Client: A phenylalanine on one of the target's helices sits among several binder side chains at this site. The target is a phosphate ABC transporter substrate-binding protein from Alteromonadaceae, and the design is a minibinder of 93 residues.

The target sequence is: MTKSLAIIWLLFSVVFSTTSFHASALNAENSIAVVVHSDSAVQSLSKAEVIDLFMGRFTETSDGEVLIPLDYKSELNLKGEFYQTLVNRSLRQVNSYWSRLLFSGRAKAPVQVNSVANLGELFNGNQHYIAYVPMNAVSEEMKIVLVLE

The starting binder is: SFDAFNQEMIDVFMEASNAEFSNPAGSMRLLNEVEPMMDIYYKMAGEEIQQQYEAGEITLAQKEQKEKESSEEEIEFKALAKQMKARVQRLLQ

Backbone model:
């Protein structure tokens, strides 16, 4: 099962180049931070570990820490930038990927949240959450485990 | 917009998926909401392809290929949705 998902991922190698748009991704203030609760035992994650979590491949880090990915119902610009940077796919392509996994019963959907503004309260309620925010929205309840360029 | 509607549709579906075992009646209700959303979505996709062709952004051959791919995807997702509804229906029994 997991090998089939990896093969599908590799075969979907059509590069939707966003070279015309990637200039804005070089702005460090608008970089995307992958964050966990400030008291989490997780200190850092590789890009591959973040991909595995947010694409539903694993529910734990390599050290066995359980992390529950949060994703947004709206924040479409942030979502689009996140997945384009993380997996070089459009949001529509990512939505199709998830639809196939969820309809077939192969994975559990990410926990949905309305907006970045709601994350502080959520993090205080469950220290296993992992999310992504613009760098300028990182707060005291959050610890950066990866910065995406 | 087309991308905003896509996201609304996937958000309803993800809620249905998250409720599958904890609230299968709610999951079934949400799956029934997704079906007409898929019809709207693929109509919008067809309209977008037609507009691209009329604007000269794609050739006729590219238009026909995009229409074929869109139709095949619609058939696939409708079949997958039926499979999920059958799975949820068994939980209700």
């Amino acid at each position: 099962m997991t090998k089939s998902l990896a093969i599908i991922w590799l075969l979907f190698s059509v590069v939707f180049s966003t070279t015309s748009f990637h200039a804005s991704a070089l702005n460090a203030e608008n970089s995307i931070a992958v964050v966990v609760h400030s008291d989490s035992a997780v200190q850092s994650l590789s890009k591959a570990e973040v991909i595995d979590l947010f694409m539903g491949r694993f529910t734990e880090t390599s050290d066995g820490e359980v992390l529950i990915p949060l994703d947004y119902k709206s924040e479409l610009n942030l979502k689009g930038e996140f997945y384009q940077t993380l997996v070089n796919r459009s949001l529509r392509q990512v939505n199709s990927y998830w639809s196939r996994l969820l309809f077939s019963g192969r994975a559990k959907a990410p926990v949905q949240v309305n907006s970045v503004a709601n994350l502080g309260e959520l993090f205080n309620g469950n220290q296993h959450y992992i999310a992504y925010v613009p760098m300028n929205a990182v707060s005291e309840e959050m610890k950066i485990v990866l910065v995406l360029e | 917009s087309f991308d905003a509607f896509n996201q609304e549709m996937i958000d309803v579906f993800m809620e249905a998926s998250n409720a599958e075992f904890s609230n299968p009646a709610g999951s079934m209700r949400l799956l029934n909401e997704v079906e007409p959303m898929m019809d709207i979505y693929y109509k919008m996709a067809g309209e977008e392809i037609q507009q691209q062709y009329e604007a000269g952004e794609i050739t006729l051959a590219q238009k026909e290929q995009k229409e074929k791919e869109s139709s095949e995807e619609e058939i696939e997702f409708k079949a997958l949705a039926k499979q999920m509804k059958a799975r949820v229906q068994r939980l209700l029994q």

How do they meet?

Consultant: Every structure and outcome here is computed, and none comes from a binding measurement. That phenylalanine is target F103, approached by binder helices 1 and 3. Helix 1 also runs past target N95, W98 and L102, helix 2 reaches target R92, and helix 3 meets target R100.

Client: Each round makes substitutions in the parent sequence, the best binder so far. The first is N6Q/E73N. Binder N6 hydrogen-bonds to target N95, while binder E73 grazes target R92 and S96. What happens?

Consultant: Predicted affinity is much lower, and no reliable bound arrangement emerges. The longer glutamine may misplace the hydrogen-bonding amide, but either substitution could be responsible.

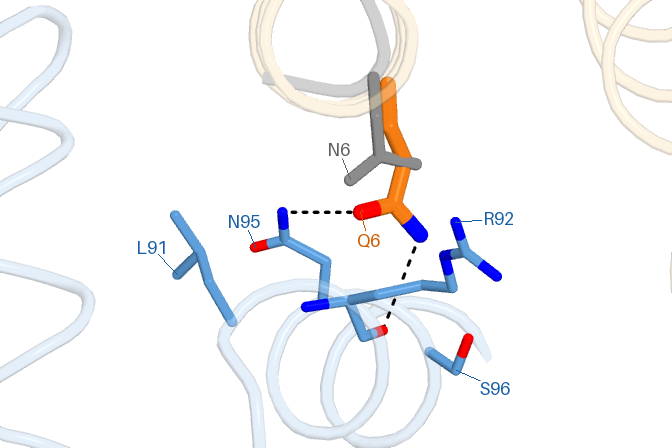
Binder N6Q is shown near target L91, R92, N95 and S96, with the old side chain gray, the new one orange and target residues blue. Only one of the repeated predictions is pictured each time, with dashes for its possible hydrogen bonds; the text goes by what most predictions agree on, which may be fewer bonds.

Client: What about M14V/E73I? It changes E73 again, along with M14 in helix 1, which lies against target W98, L102, A109 and P110.

Consultant: The calculation strongly disfavors the pair and cannot place the binder with confidence. Valine has less reach, and isoleucine removes a polar group, but their effects cannot be separated here.

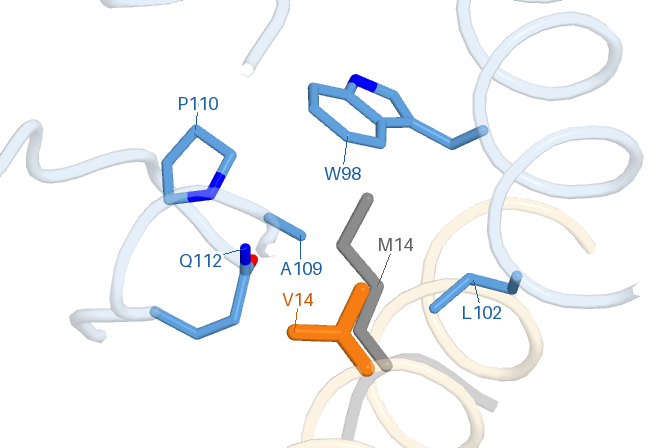
Binder M14V is shown with target W98, L102, A109, P110 and Q112.

Client: F77M/L80F alters helix 3, where F77 contacts target S96, S99, R100 and F103, and binder L80 also meets that phenylalanine. How does it fare?

Consultant: It is expected to be a much weaker binder. Its placement is uncertain, so disturbed packing around target F103 is only a possible cause.

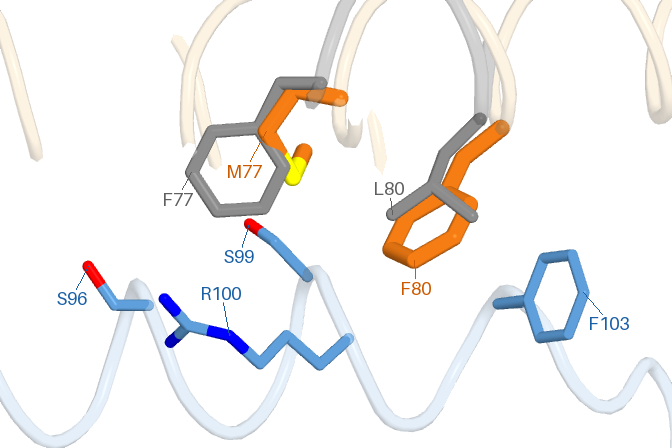
Binder F77M/L80F is shown with target S96, S99, R100 and F103.

Client: And M84L alone? Binder M84, farther along helix 3, rests on target F103.

Consultant: Predicted affinity falls sharply, leaving no dependable model of the complex. Both side chains are hydrophobic, so the position may need methionine's reach and flexibility, which branched leucine lacks.

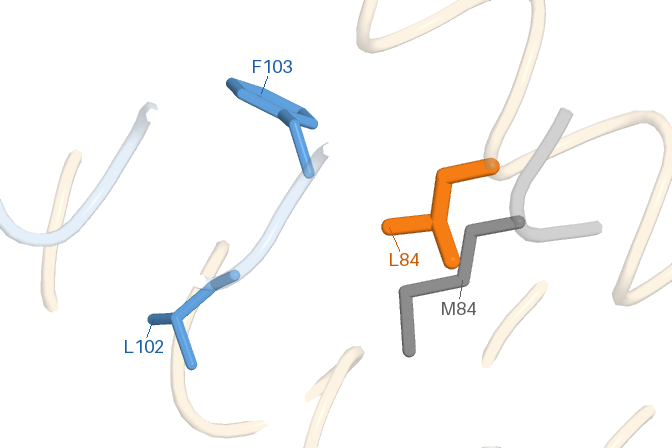
Binder M84L is shown beside target L102 and F103.

Client: Next is N18F/R87N. N18 in helix 1 brushes target K108, A109 and P110, and R87 in helix 3 hydrogen-bonds to the backbone of target F103.

Consultant: This is heavily disfavored by the calculation, with no trustworthy pose. Asparagine is probably too short to replace arginine's bond, though the added ring could also interfere.

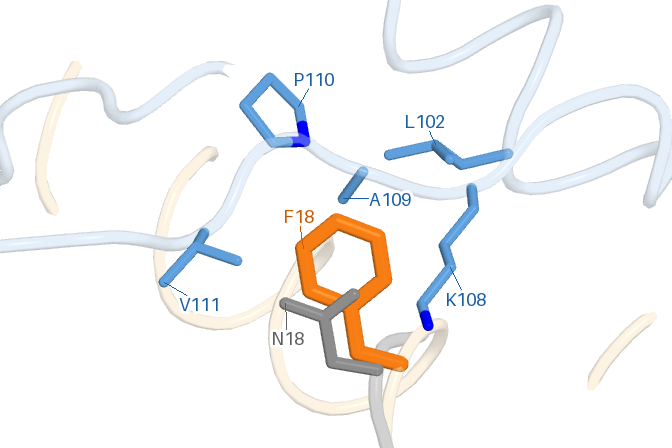
Binder N18F is laid onto the parent's pose near target L102, K108, A109, P110 and V111.

Client: How about A4F/N18M/E76W? Besides N18, it changes A4 in helix 1, which skims target L76, and E76 in helix 3, which packs against target R100 and forms a salt bridge with it.

Consultant: A much weaker binder is expected. Binder F4 meets target L76, binder M18 stays peripheral, and binder W76 contacts target S99, R100 and F103, hydrogen-bonding to the serine. But the binder shifts, and the salt bridge and the bond from binder N6 to target N95 disappear. The new contacts apparently do not compensate.

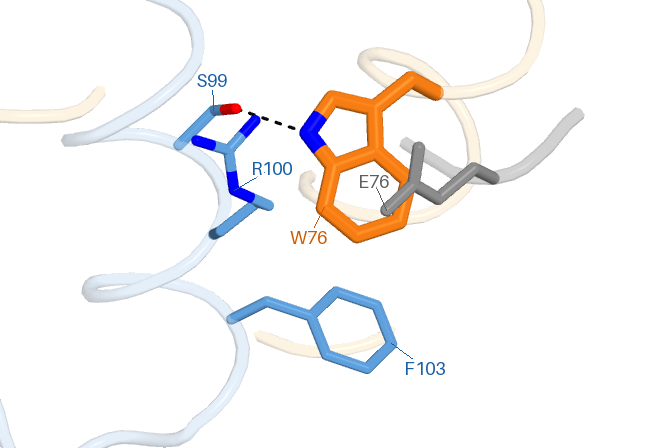
Binder E76W is shown with target S99, R100 and F103.

Client: N6H/E15Y changes two residues in helix 1: the partner of target N95, and a glutamate without a steady target contact. What is the result?

Consultant: Predicted affinity is far lower, and the binding geometry is unresolved. Both replacements of binder N6 fare poorly, suggesting that its small amide suits the spot, although neither comes alone.

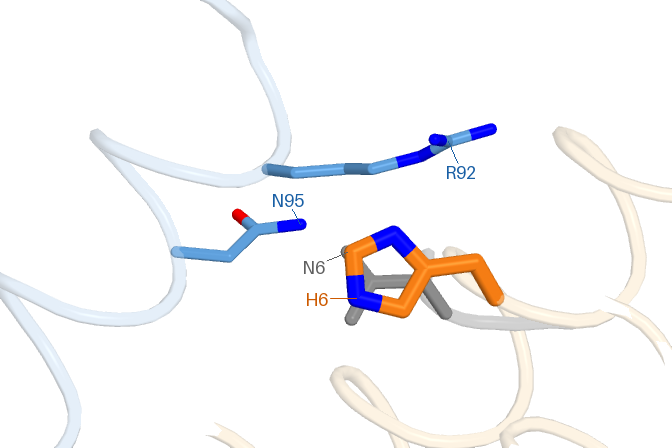
Binder N6H is shown beside target R92 and N95.

Client: Still on the starting sequence, what does F13Y/F77L do? F13 in helix 1 touches target S99, L102 and F103, next to the patch that binder F77 covers.

Consultant: The calculation strongly favors it, and it becomes the parent sequence. Binder Y13 contacts target S99 and F103, and binder L77 contacts target S99 and R100. Binder M38 now reaches target F103 and binder E73 hydrogen-bonds to target S96, while binder D11 loosens from target K73. The smaller leucine may let the helices settle better, but neither substitution can take sole credit.

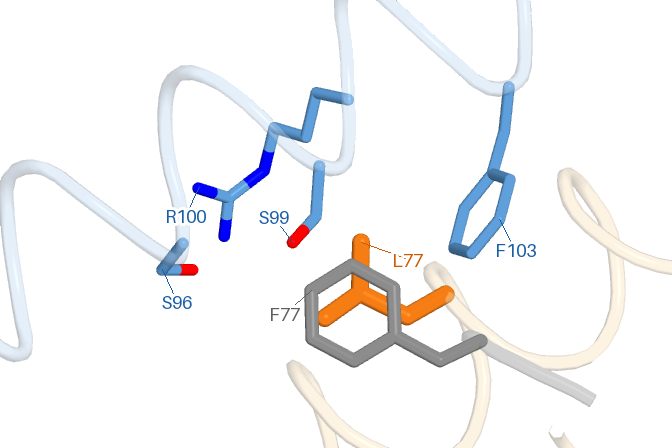
Binder F77L is shown with target S96, S99, R100 and F103.

Client: What about A81H? This helix 3 alanine sits against target F103.

Consultant: Predicted affinity is lower. Histidine keeps that contact, but binder M38 loses its own contact with the ring, so the larger residue probably crowds the space.

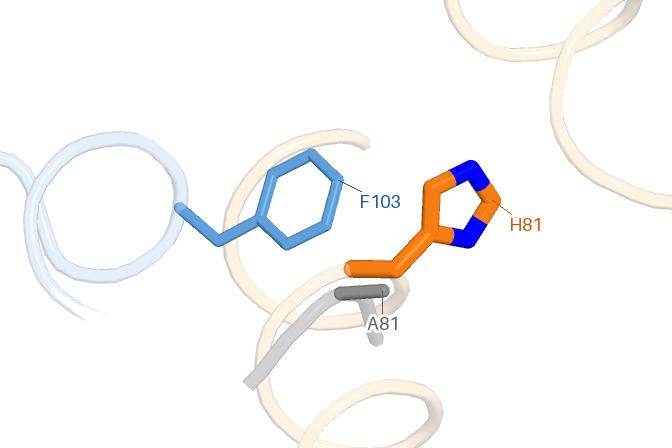
Binder A81H is shown beside target F103.

Client: And F2V, where the beginning of helix 1 leans on target R92?

Consultant: Predicted affinity is essentially unchanged, so the parent sequence stays. Valine still meets the arginine, suggesting that a ring is unnecessary.

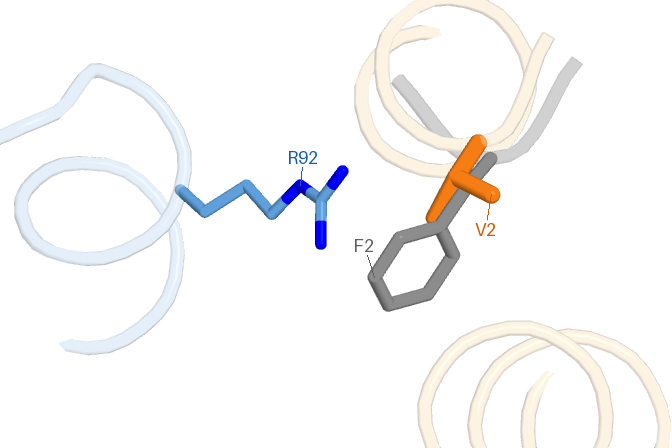
Binder F2V is shown beside target R92.

Client: What does E76W do by itself, replacing the salt-bridge partner of target R100?

Consultant: The variant is expected to be a far weaker binder, and it has no convincing docked position. Either the lost charge or tryptophan's bulk could explain that.

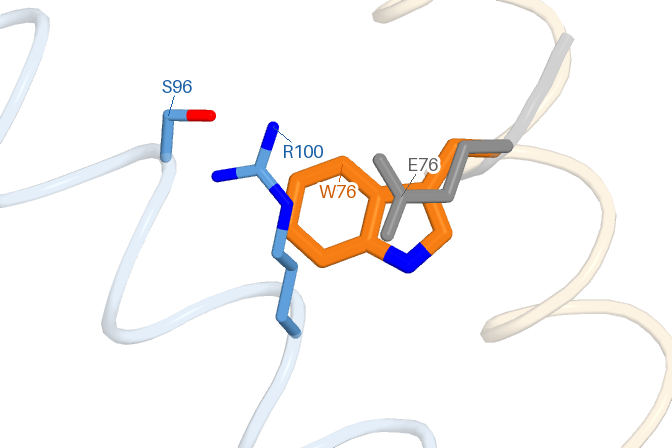
Binder E76W is laid onto the parent's pose near target S96 and R100.

Client: And E76I, at that same contact with target R100?

Consultant: It too is strongly disfavored by the calculation, again without a settled pose. Two hydrophobic residues of different sizes fare alike, which points to the missing salt bridge.

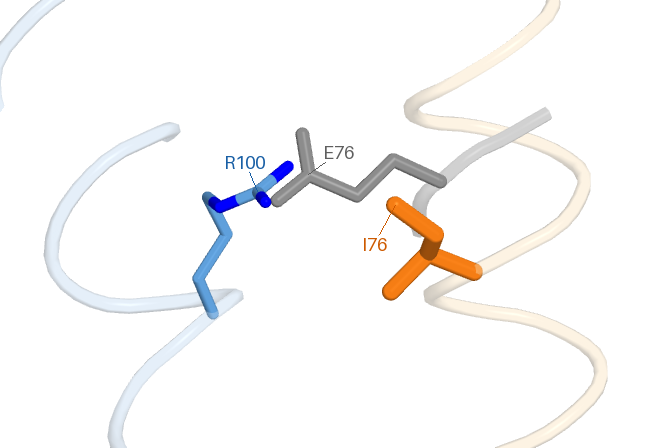
Binder E76I is shown beside target R100.

Client: The next round is D11N. In the parent sequence, this helix 1 aspartate only grazes target K73 and Q112.

Consultant: Predicted affinity is higher, and the substitution is carried forward. Binder N11 packs against target K73 and hydrogen-bonds to its backbone and to target Q112. A neutral side chain may settle here more easily than a carboxylate, which is costly to take out of water.

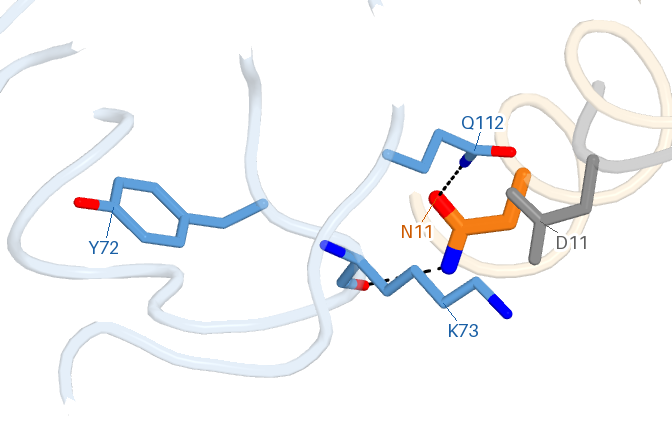
Binder D11N is shown with target Y72, K73 and Q112.

Client: How does F2L/S17A/R87D compare? Binder F2 touches target R92, S17 in helix 1 touches target L102, and binder R87 bonds to the target F103 backbone.

Consultant: Predicted affinity drops steeply. Binder L2 and A17 retain their contacts, but D87 has no lasting one. Aspartate cannot donate arginine's hydrogen bond, making R87D the likeliest cause, though it is not isolated.

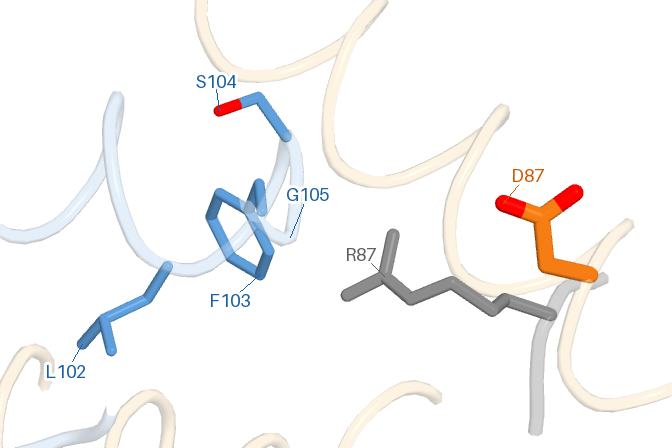
Binder R87D is shown with target L102, F103, S104 and G105.

Client: What about N11M/E48D/A55Y? Binder N11 bonds to target K73 and Q112. In helix 2, E48 forms a salt bridge with target R92, and binder A55 has no steady contact.

Consultant: The calculation has no clear preference, and the parent sequence is kept. Binder M11 packs against target K73 and Q112, while binder D48 loses the salt bridge and Y55 stays out of contact. Binder Q7 gains a bond to the target K73 backbone, so gains and losses may cancel.

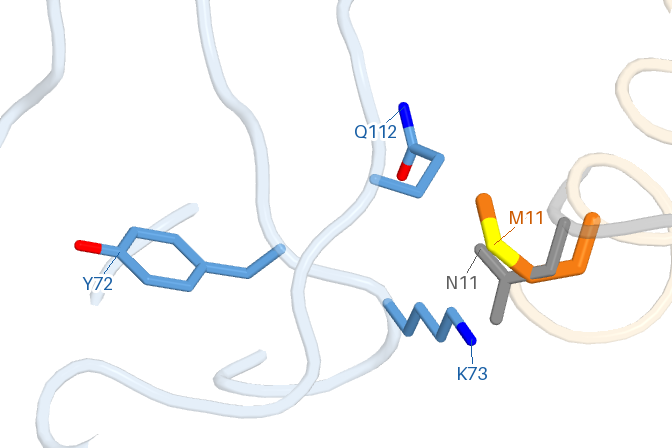
Binder N11M is shown with target Y72, K73 and Q112.

Client: And I10F? This helix 1 isoleucine lies against target N95 and W98.

Consultant: It is expected to bind about equally well and is not adopted. The ring also reaches target L102, but binder N11 loses its bond to target Q112, and binder M14 leaves target W98 and P110. The extra bulk seems to trade one contact for others.

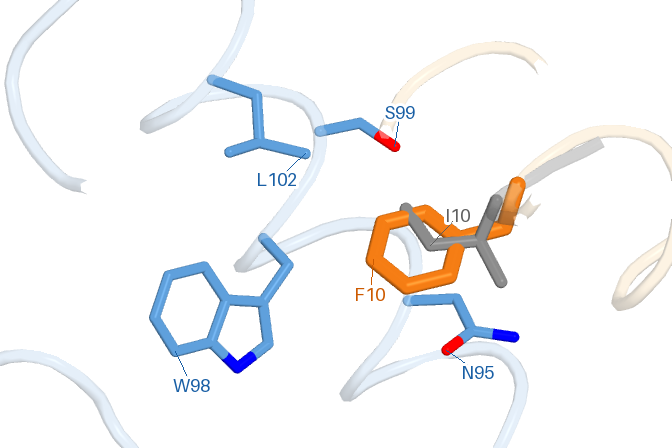
Binder I10F is shown with target N95, W98, S99 and L102.

Client: What happens with F2V/Y13L/M14V? Binder F2 meets target R92, binder Y13 meets target S99 and F103, and binder M14 spans target W98, L102, A109, P110 and Q112.

Consultant: This is expected to be a stronger binder and becomes the parent sequence. Binder V2 keeps its contact, L13 adds target L102, and binder V14 retains only target A109 and Q112. Binder Y41 gains packing against target R92, as does binder L77 against target F103. Since F2V alone is neutral, the gain probably comes from positions 13 and 14. The poor result for M14V/E73I may therefore reflect E73I or the different parent.

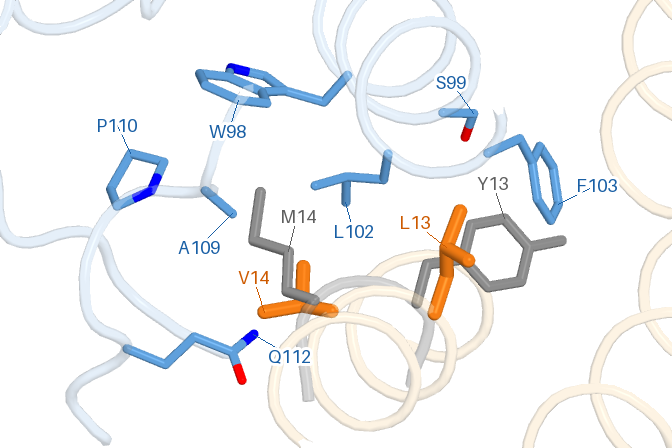
Binder Y13L/M14V is shown with target W98, S99, L102, F103, A109, P110 and Q112.

Client: Which design comes out best overall?

Consultant: That one, carrying F2V/D11N/F13L/M14V/F77L relative to the start. Its predicted affinity is much higher than the starting binder's, and its interface is modelled with confidence.

Its sequence is: SVDAFNQEMINVLVEASNAEFSNPAGSMRLLNEVEPMMDIYYKMAGEEIQQQYEAGEITLAQKEQKEKESSEEEIELKALAKQMKARVQRLLQ

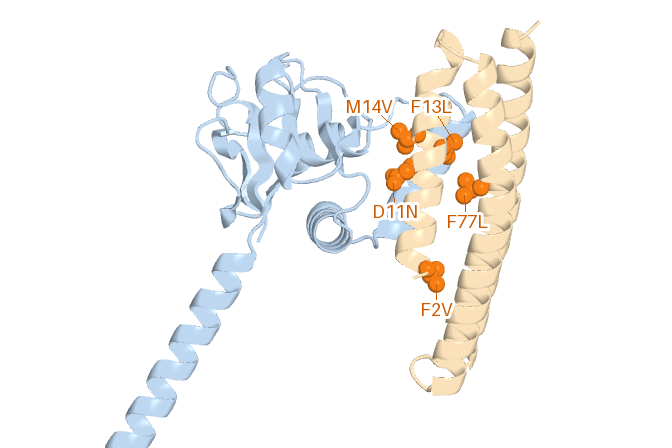
The whole final complex is shown with the target pale blue, the binder pale orange and side chains that differ from the start as orange spheres.

Client: So what does this target want from a binder?

Consultant: The predictions favor a close hydrophobic fit around target F103, supplied by binder L13, M38, L77, L80, A81 and M84. Single substitutions support a small residue at 81, methionine at 84, and glutamate at 76 facing target R100. Less directly, they favor binder N6 bonding to target N95 and binder R87 reaching the target F103 backbone. Neutral asparagine is preferred to aspartate at binder position 11, while positions 2 and 10 accept hydrophobic residues of different sizes.

The calculations argue against crowding binder position 81, putting leucine at 84, or exchanging the salt bridge at 76 for hydrophobic bulk. With less certainty, they also discourage shortening binder R87 or enlarging binder N6.